User: The target is a DUF1905 domain-containing protein from Acidobacteriota, possibly just one domain of it: MSKTNFISLPFKIDGSQTGGFKVVDGIAKFSAAGIVIEFEAKIFGIMKTGVKEVRVPLLEIETVEVRRKFFRHTLEIWLNNFKTLNEIPNKDGRIVLQISKDDRARAEQVKRLLEKTRLEQDTIEFLKSPVSRLFGEDEETKEFKDE

The starting design is a 94-residue minibinder: NLLVDVLKLLKKLKNKEITIPYDSLKKYTKDPKKIKIIAKLIAFKAKRQPKVLKVLFEMAGVDVDIELKVEENDDDDTLTITMTIYLNDGSLNV

Co-folded model of the target and the binder:
Amino acid sequence: MSKTNFISLPFKIDGSQTGGFKVVDGIAKFSAAGIVIEFEAKIFGIMKTGVKEVRVPLLEIETVEVRRKFFRHTLEIWLNNFKTLNEIPNKDGRIVLQISKDDRARAEQVKRLLEKTRLEQDTIEFLKSPVSRLFGEDEETKEFKDE
Amino acid sequence: NLLVDVLKLLKKLKNKEITIPYDSLKKYTKDPKKIKIIAKLIAFKAKRQPKVLKVLFEMAGVDVDIELKVEENDDDDTLTITMTIYLNDGSLNV
């Protein structure tokens, strides 16, 4: 076991995204391969649900945004796979991780890493598939999965 | 020939507008909330395309500027994506 090159972000998901009675604490580990999210919920502030780990492959990550409003810093993650999304507390398709102010620079580093890696992957995929895929009139995306 | 392929791509995409009715997304799911999420995901995918295209044109020695507009029309329940590609003069002679 040596650890690989991860960017780790401690996070919280507040009760507004979990129906008000769950508070989620965890650590998200980001790499070029995707995200490994480890978290635990507390129900009514006292009942622990046990630690859960969810692995999110890079290709399931549609976009990542870093938001700042007032004193709150969040990392918002959009997934294109509803099955994976259902394993993680989310609001209307969006995973919203509250991060500390001290971790804002690290969150921006995560965004740049994932955007760079996705651009490289998208470019390779475009070169394998001729020009007809992009804006090719009514072209379907095959990435969307429902249940 | 890479230049020929890139010129064909430019002709195809130079002034392109695609309108996606939300009703057309019912082929993926019957859940109205998921339909709106899928529309959002398509919009995000479209917003990445200018960077991909710019890399591909640069590989062919073609200098372009790309404008992209993504409109989510709540009144019409449609998503409209408009792309305009400008060829900078003289880029094909370099």

Where do they meet?

Model: The binder's third helix lies across the target's Trp78 and Phe82, the charged Glu62, Asp92, Arg118 and Asp122, and a helix bearing Phe126. All structures and binding effects here come from prediction, not laboratory measurement.

User: Take K16P, Y28L and F44R. Lys16 has no stable contact, Tyr28 rests on the target's Phe144, and Phe44 on its Thr63 and Trp78. How is the interaction altered?

Model: It is predicted to be greatly diminished, with no reliable binding arrangement. Losing the ring against Trp78 could explain this, as could a proline disrupting the binder's strand.

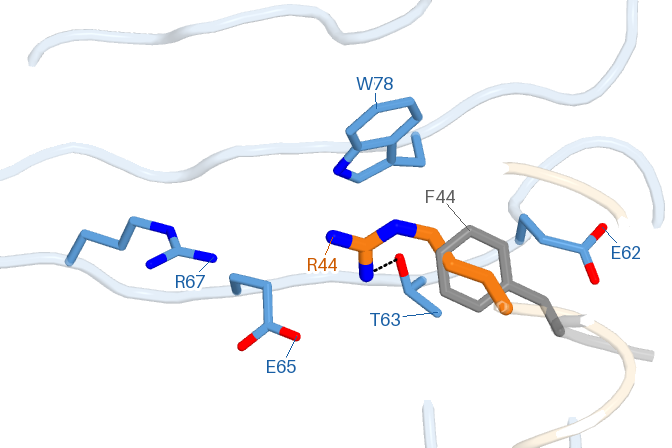
F44R near Thr63 and Trp78, with the old side chain gray, the new one orange and target residues blue. Each close-up shows one of several predicted models, with close polar atoms joined by dashes; only those that persist from model to model count as bonds in the text.

User: Next are K16M, K33S and R48E. Lys33 pairs with the target's Asp92, and Arg48 with its Glu62 and Asp122, beside Arg118. True or false: binding changes very little.

Model: False; predicted binding deteriorates sharply, and the binder cannot be placed with confidence. The salt bridges are given up, and glutamate at 48 would probably repel its acidic neighbours.

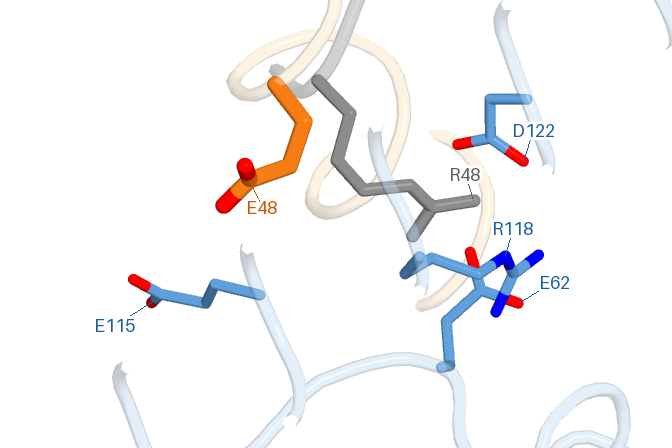
R48E, overlaid on the earlier design's pose, near the target's Glu62, Arg118 and Asp122.

User: Lys34 lies against the target's Phe82. Will K34F with F44H let the binder engage more strongly?

Model: No, far less strongly in the model, which finds no convincing complex. Histidine, like arginine, may be too polar to replace Phe44 against Trp78, though neither is tested alone.

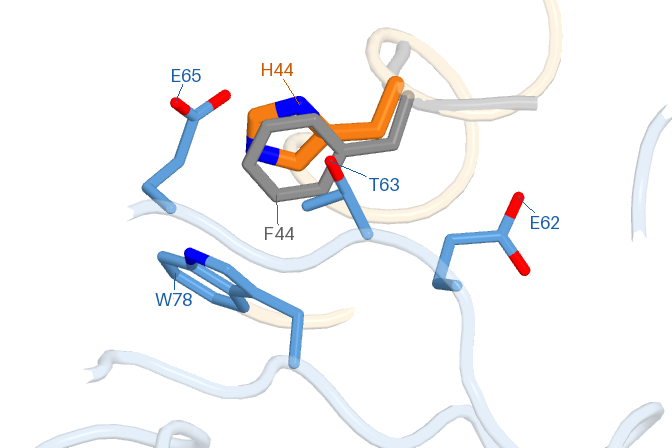
F44H beside the target's Thr63 and Trp78.

User: How do K16I and Y28K, which removes the ring resting on the target's Phe144, alter the interaction?

Model: They leave it about the same in the prediction. Ile16 stays unengaged and Lys28 hydrogen-bonds to the target's Thr141. Packing on its Phe126 increases while Lys45 loses its bridge to Glu62, so the changes may cancel. The starting design remains the current lead.

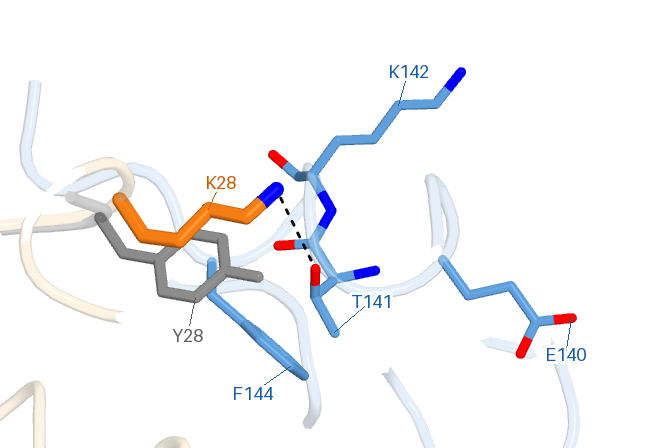
Y28K near the target's Thr141 and Phe144.

User: Consider L9I, I37L and L53A. Leu9 touches the target's Phe126, Ile37 its Phe82, Asp92 and Gly93, and Leu53 nothing consistently. True or false: binding barely changes.

Model: False; computed binding falls steeply, with no dependable pose. Side-chain shape may matter at 9 or 37, or the smaller Ala53 may loosen the binder's own packing.

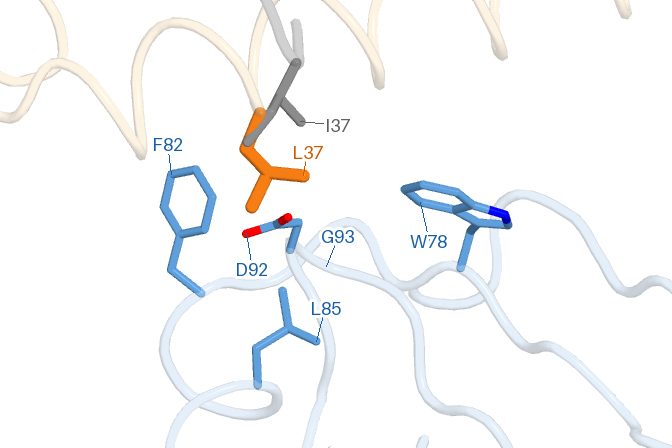
I37L near the target's Phe82, Asp92 and Gly93.

User: Lys45 bridges to the target's Glu62, near Arg118, while Glu58 has no regular partner. Will K45R with E58D strengthen engagement?

Model: Yes, the model favors this variant, and it becomes the current lead. Arg45 lies against Glu62 and bridges to both it and the target's Glu143, while Asp58 stays unengaged. Arginine's longer reach and broad charged tip are the likely reason, though the substitutions come together.

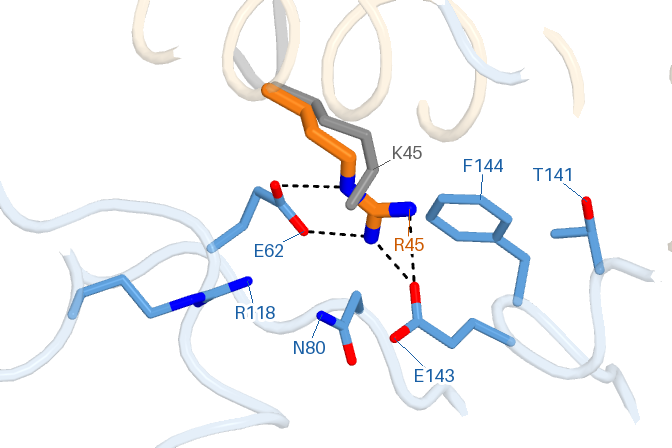
K45R with the target's Glu62, Arg118 and Glu143.

User: Val55 grazes the target's Leu119 and Thr123, and Ile81 rests on its Phe135. What do V55N and I81T do?

Model: They leave predicted binding essentially unaltered. Asn55 hydrogen-bonds to Thr123, while Thr81 only brushes Phe135, perhaps an even trade. Neither is kept.

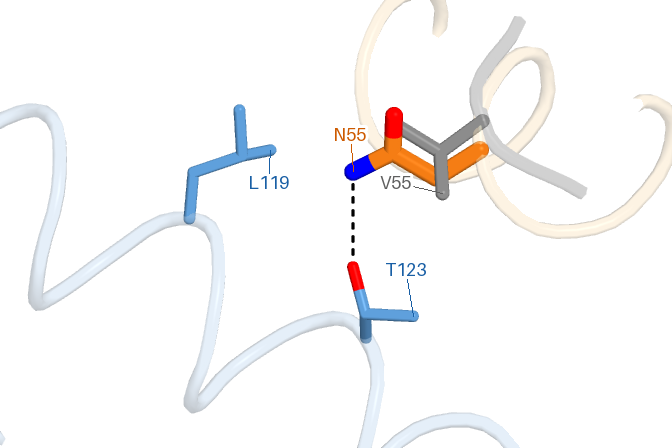
V55N beside the target's Leu119 and Thr123.

User: Now K40R, R45K and Q49M. Lys40 touches the target's Trp78, Arg45 its Glu62 and Glu143, and Gln49 its Leu134. True or false: binding stays close to the current lead's.

Model: False; modelled binding deteriorates. Arg40 keeps Trp78 and Met49 adds the target's Phe126, but Lys45 bridges only to Glu62. That fits an advantage for arginine at 45, although losing Gln49 may also cost something.

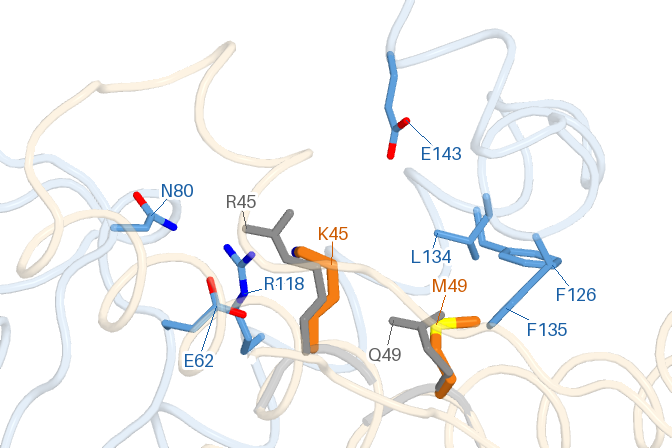
R45K and Q49M with the target's Glu62, Glu143, Phe126 and Leu134.

User: Leu13 touches the target's Leu134, and Pro50 has no lasting contact. Will L13F with P50A make engagement stronger?

Model: Yes, it is predicted to be stronger, making this the current lead. Phe13 covers both Leu134 and the target's Phe135, and the binder's Ala46 now meets Phe135 too. Ala50 stays unengaged, but removing a proline may steady the helix, so either substitution could contribute.

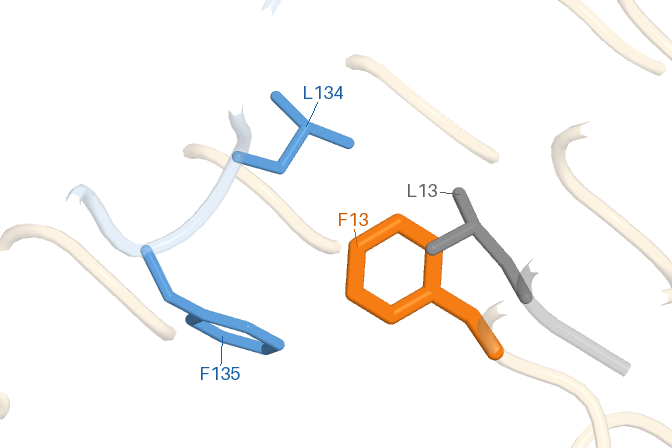
L13F against the target's Leu134 and Phe135.

User: Tyr28 now lies along the target's Glu140, Thr141 and Phe144, with hydrogen bonds to the backbone there. Lys40 still touches Trp78. What is the effect of Y28K with K40R?

Model: The computed interaction is much the same, so the lead stands. Lys28 hydrogen-bonds to Thr141, touches the target's Lys145 and retains a backbone-to-backbone bond with its Asp146. Arg40 preserves the Trp78 contact. Both positions seem to accept a long, basic side chain.

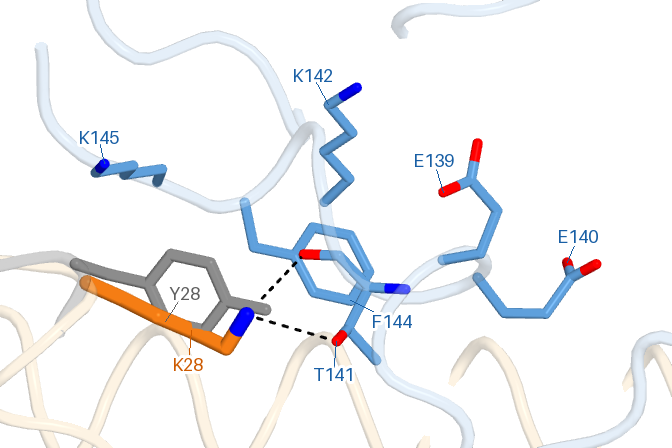
Y28K beside the target's Thr141, Phe144 and Lys145.

User: Take L2F and R48L. Leu2 skims the target's Leu127, and Arg48 bridges its Glu62 and Asp122. True or false: binding hardly moves.

Model: False; predicted binding is far poorer, without a trustworthy pose. Leucine can supply neither the salt bridges nor Arg48's hydrogen bond to the Glu62 backbone, which is probably the larger problem.

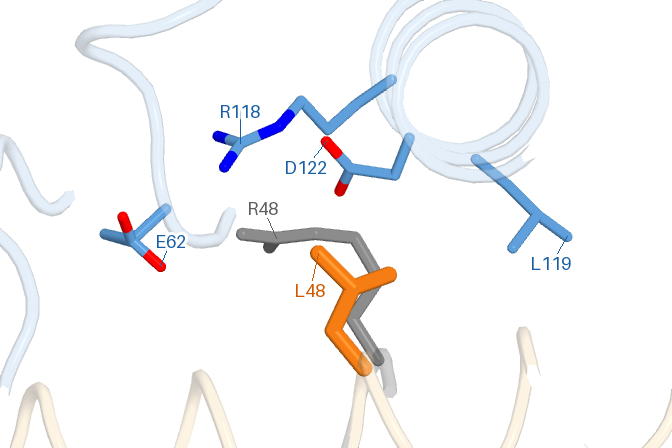
R48L near the target's Glu62, Arg118 and Asp122.

User: Will I37R, K40R and Q49G strengthen engagement? Ile37 sits against the target's Phe82, Lys40 against Trp78, and Gln49 touches Leu134 and hydrogen-bonds to the Phe135 backbone.

Model: No, it is expected to be far weaker, and no clear complex emerges. K40R is tolerated earlier, so suspicion falls on a bulky charge beside Phe82 or a helix-weakening glycine at 49.

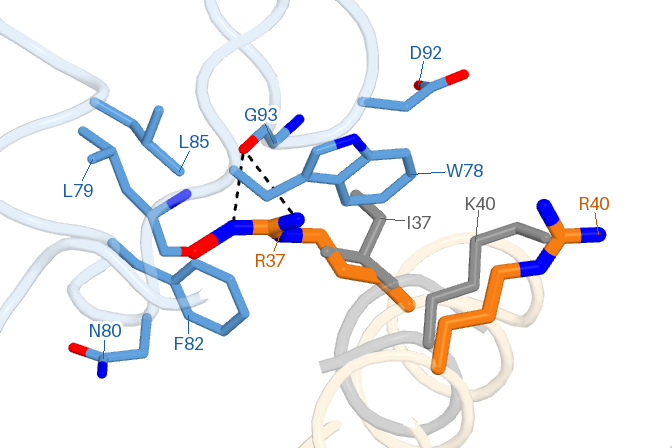
I37R and K40R near the target's Trp78, Phe82 and Asp92.

User: Ile38 nestles against the target's Phe82 and Phe144. How does I38R, together with Q49A, alter the interaction?

Model: It is greatly diminished in the model. Arg38 hydrogen-bonds to the target's backbone at Thr141 and Phe144 but leaves Phe82. Ala49 keeps Leu134 and loses the bond to Phe135. The new polar contacts apparently cannot make up for these losses.

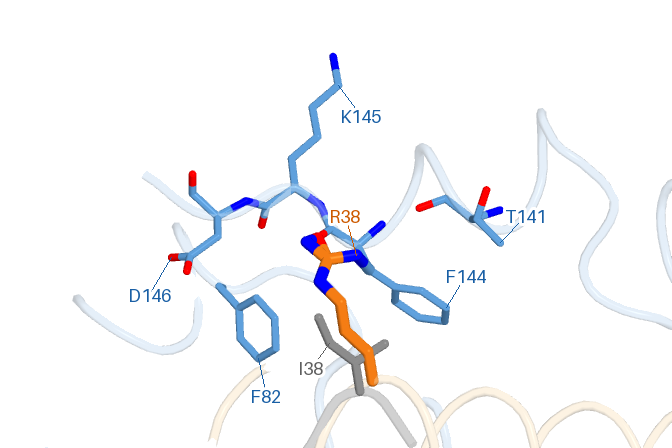
I38R among the target's Phe82, Thr141 and Phe144.

User: Ala46 touches the target's Phe135, and Arg48 holds its Glu62 and Asp122. True or false: A46V with R48I changes little.

Model: False; computed binding drops heavily, leaving the pose uncertain. Valine might crowd Phe135, but glutamate, leucine and isoleucine at 48 all accompany the same collapse, suggesting that the acidic pair needs arginine's charge.

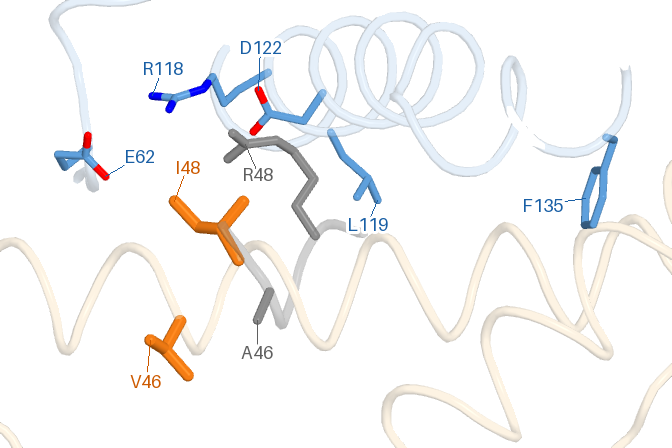
R48I and A46V near the target's Glu62, Asp122 and Phe135.

User: Phe13 covers the target's Leu134 and Phe135, and Tyr28 its Glu140, Thr141 and Phe144. Will F13V with Y28L tighten engagement?

Model: No, predicted strength is about the same, and neither is kept. Val13 retains only Leu134, while Leu28 touches the target's Lys145 and keeps the backbone bond to Asp146. Neither ring appears essential, which makes Y28L an unlikely cause of the first variant's decline.

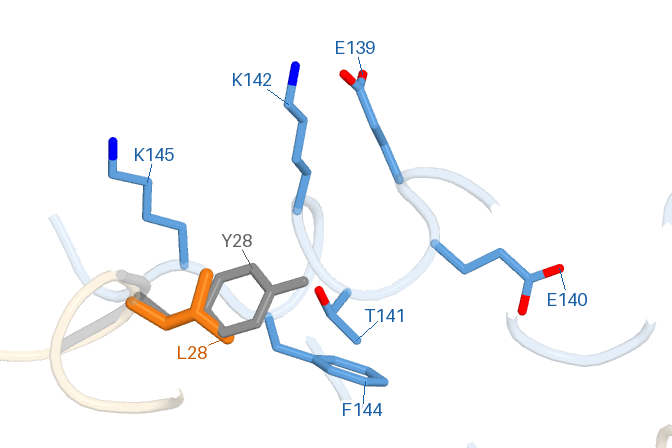
Y28L near the target's Thr141, Phe144 and Lys145.

User: What do A46S and M59L do? Ala46 meets the target's Phe135, and Met59 just reaches its Leu127.

Model: They leave the modelled interaction about level, so the lead stays. Ser46 still meets Phe135, probably because it is nearly as small as alanine. Leu59 loses a contact that was marginal anyway.

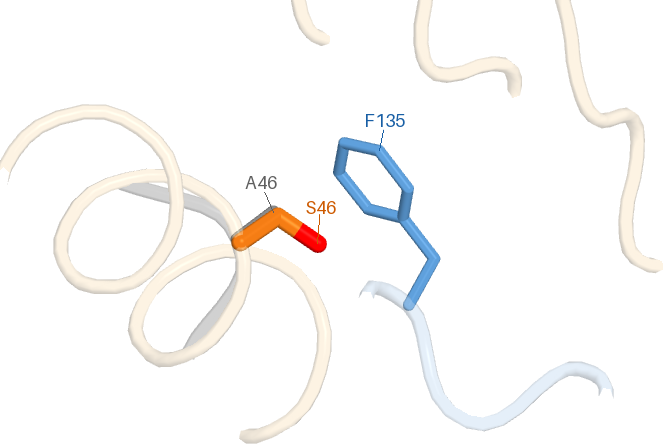
A46S beside the target's Phe135.

User: Consider D5L, L56V and M83L. Asp5 touches the target's Pro130, Leu56 its Phe126 and Leu127, and Met83 its Phe135. True or false: binding changes very little.

Model: False; predicted binding improves, and this variant becomes the current lead. Leu5 stays on Pro130, Val56 keeps only Phe126, and Leu83 stays on Phe135. The binder's Leu53 gains Phe135 as Ile81 loses it, and Met59 settles on Leu127. Leucine plausibly suits the nonpolar proline ring better than aspartate, but no substitution is isolated.

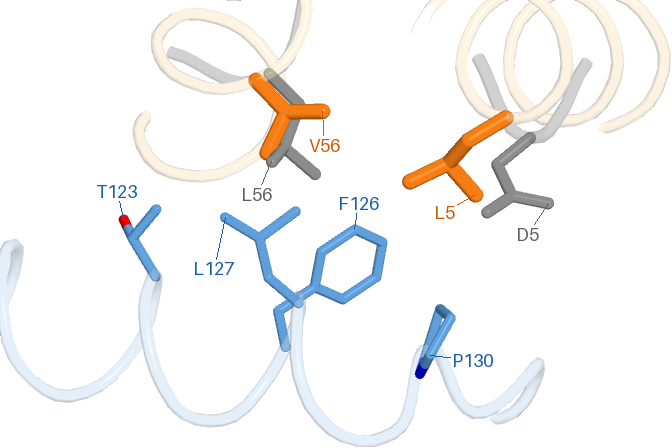
L56V and D5L with the target's Phe126, Leu127 and Pro130.

User: Leu41 sits among the target's Glu62, Trp78, Asn80 and Phe144, and Gln49 holds its Leu134 and Phe135. Will L41R with Q49A give stronger engagement?

Model: No, far weaker by prediction. Arg41 hydrogen-bonds to the target's backbone from Leu79 to Asn81 but leaves Trp78 and Phe144, and Ala49 loses its contacts. Either loss of packing could be responsible.

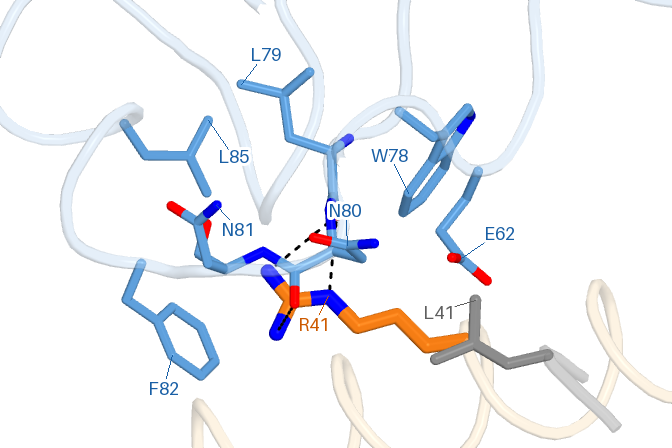
L41R among the target's Glu62, Trp78, Asn80 and Phe82.

User: Which design is best overall?

Model: The one carrying D5L, L13F, K45R, P50A, L56V, E58D and M83L. It has a confidently modelled interface and is predicted to bind far better than the start: NLLVLVLKLLKKFKNKEITIPYDSLKKYTKDPKKIKIIAKLIAFRAKRQAKVLKVVFDMAGVDVDIELKVEENDDDDTLTITLTIYLNDGSLNV

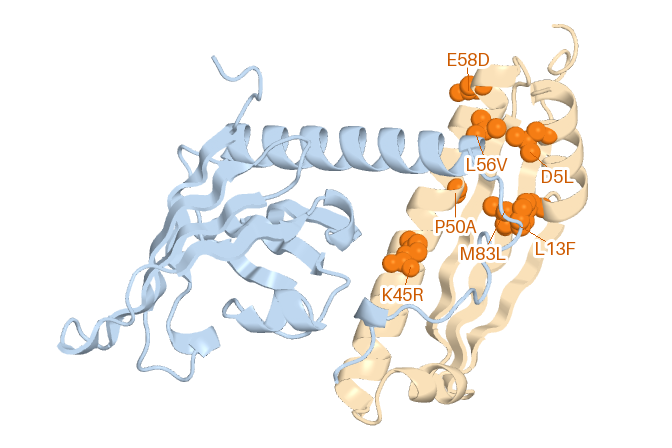
The final complex, with the target pale blue, the binder pale orange and side chains that differ from the start as orange spheres.

User: What does this target want from a binder?

Model: The predictions favor a helix combining nonpolar packing with well-placed positive charges. The binder's Ile37, Ile38, Leu41 and Phe44 cover the target's Trp78, Phe82 and Phe144. Arg48 bridges the target's Glu62 and Asp122, supported by Arg45 at Glu62 and Lys33 at Asp92.

Further along, the predictions favor nonpolar side chains at binder positions 5, 9, 13, 53, 56 and 83, facing the target's Phe126, Pro130, Leu134 and Phe135. A small residue fits at 46, and Gln49 offers both packing and a hydrogen bond to the Phe135 backbone. Positions 28, 40, 55 and 59 appear more forgiving.

The predictions argue against replacing Arg48 or Gln49, reshaping Ile37, or putting arginine at 37, 38, 41 or 44, even where it gains hydrogen bonds. Because every variant combines substitutions, these preferences for individual positions remain inferences.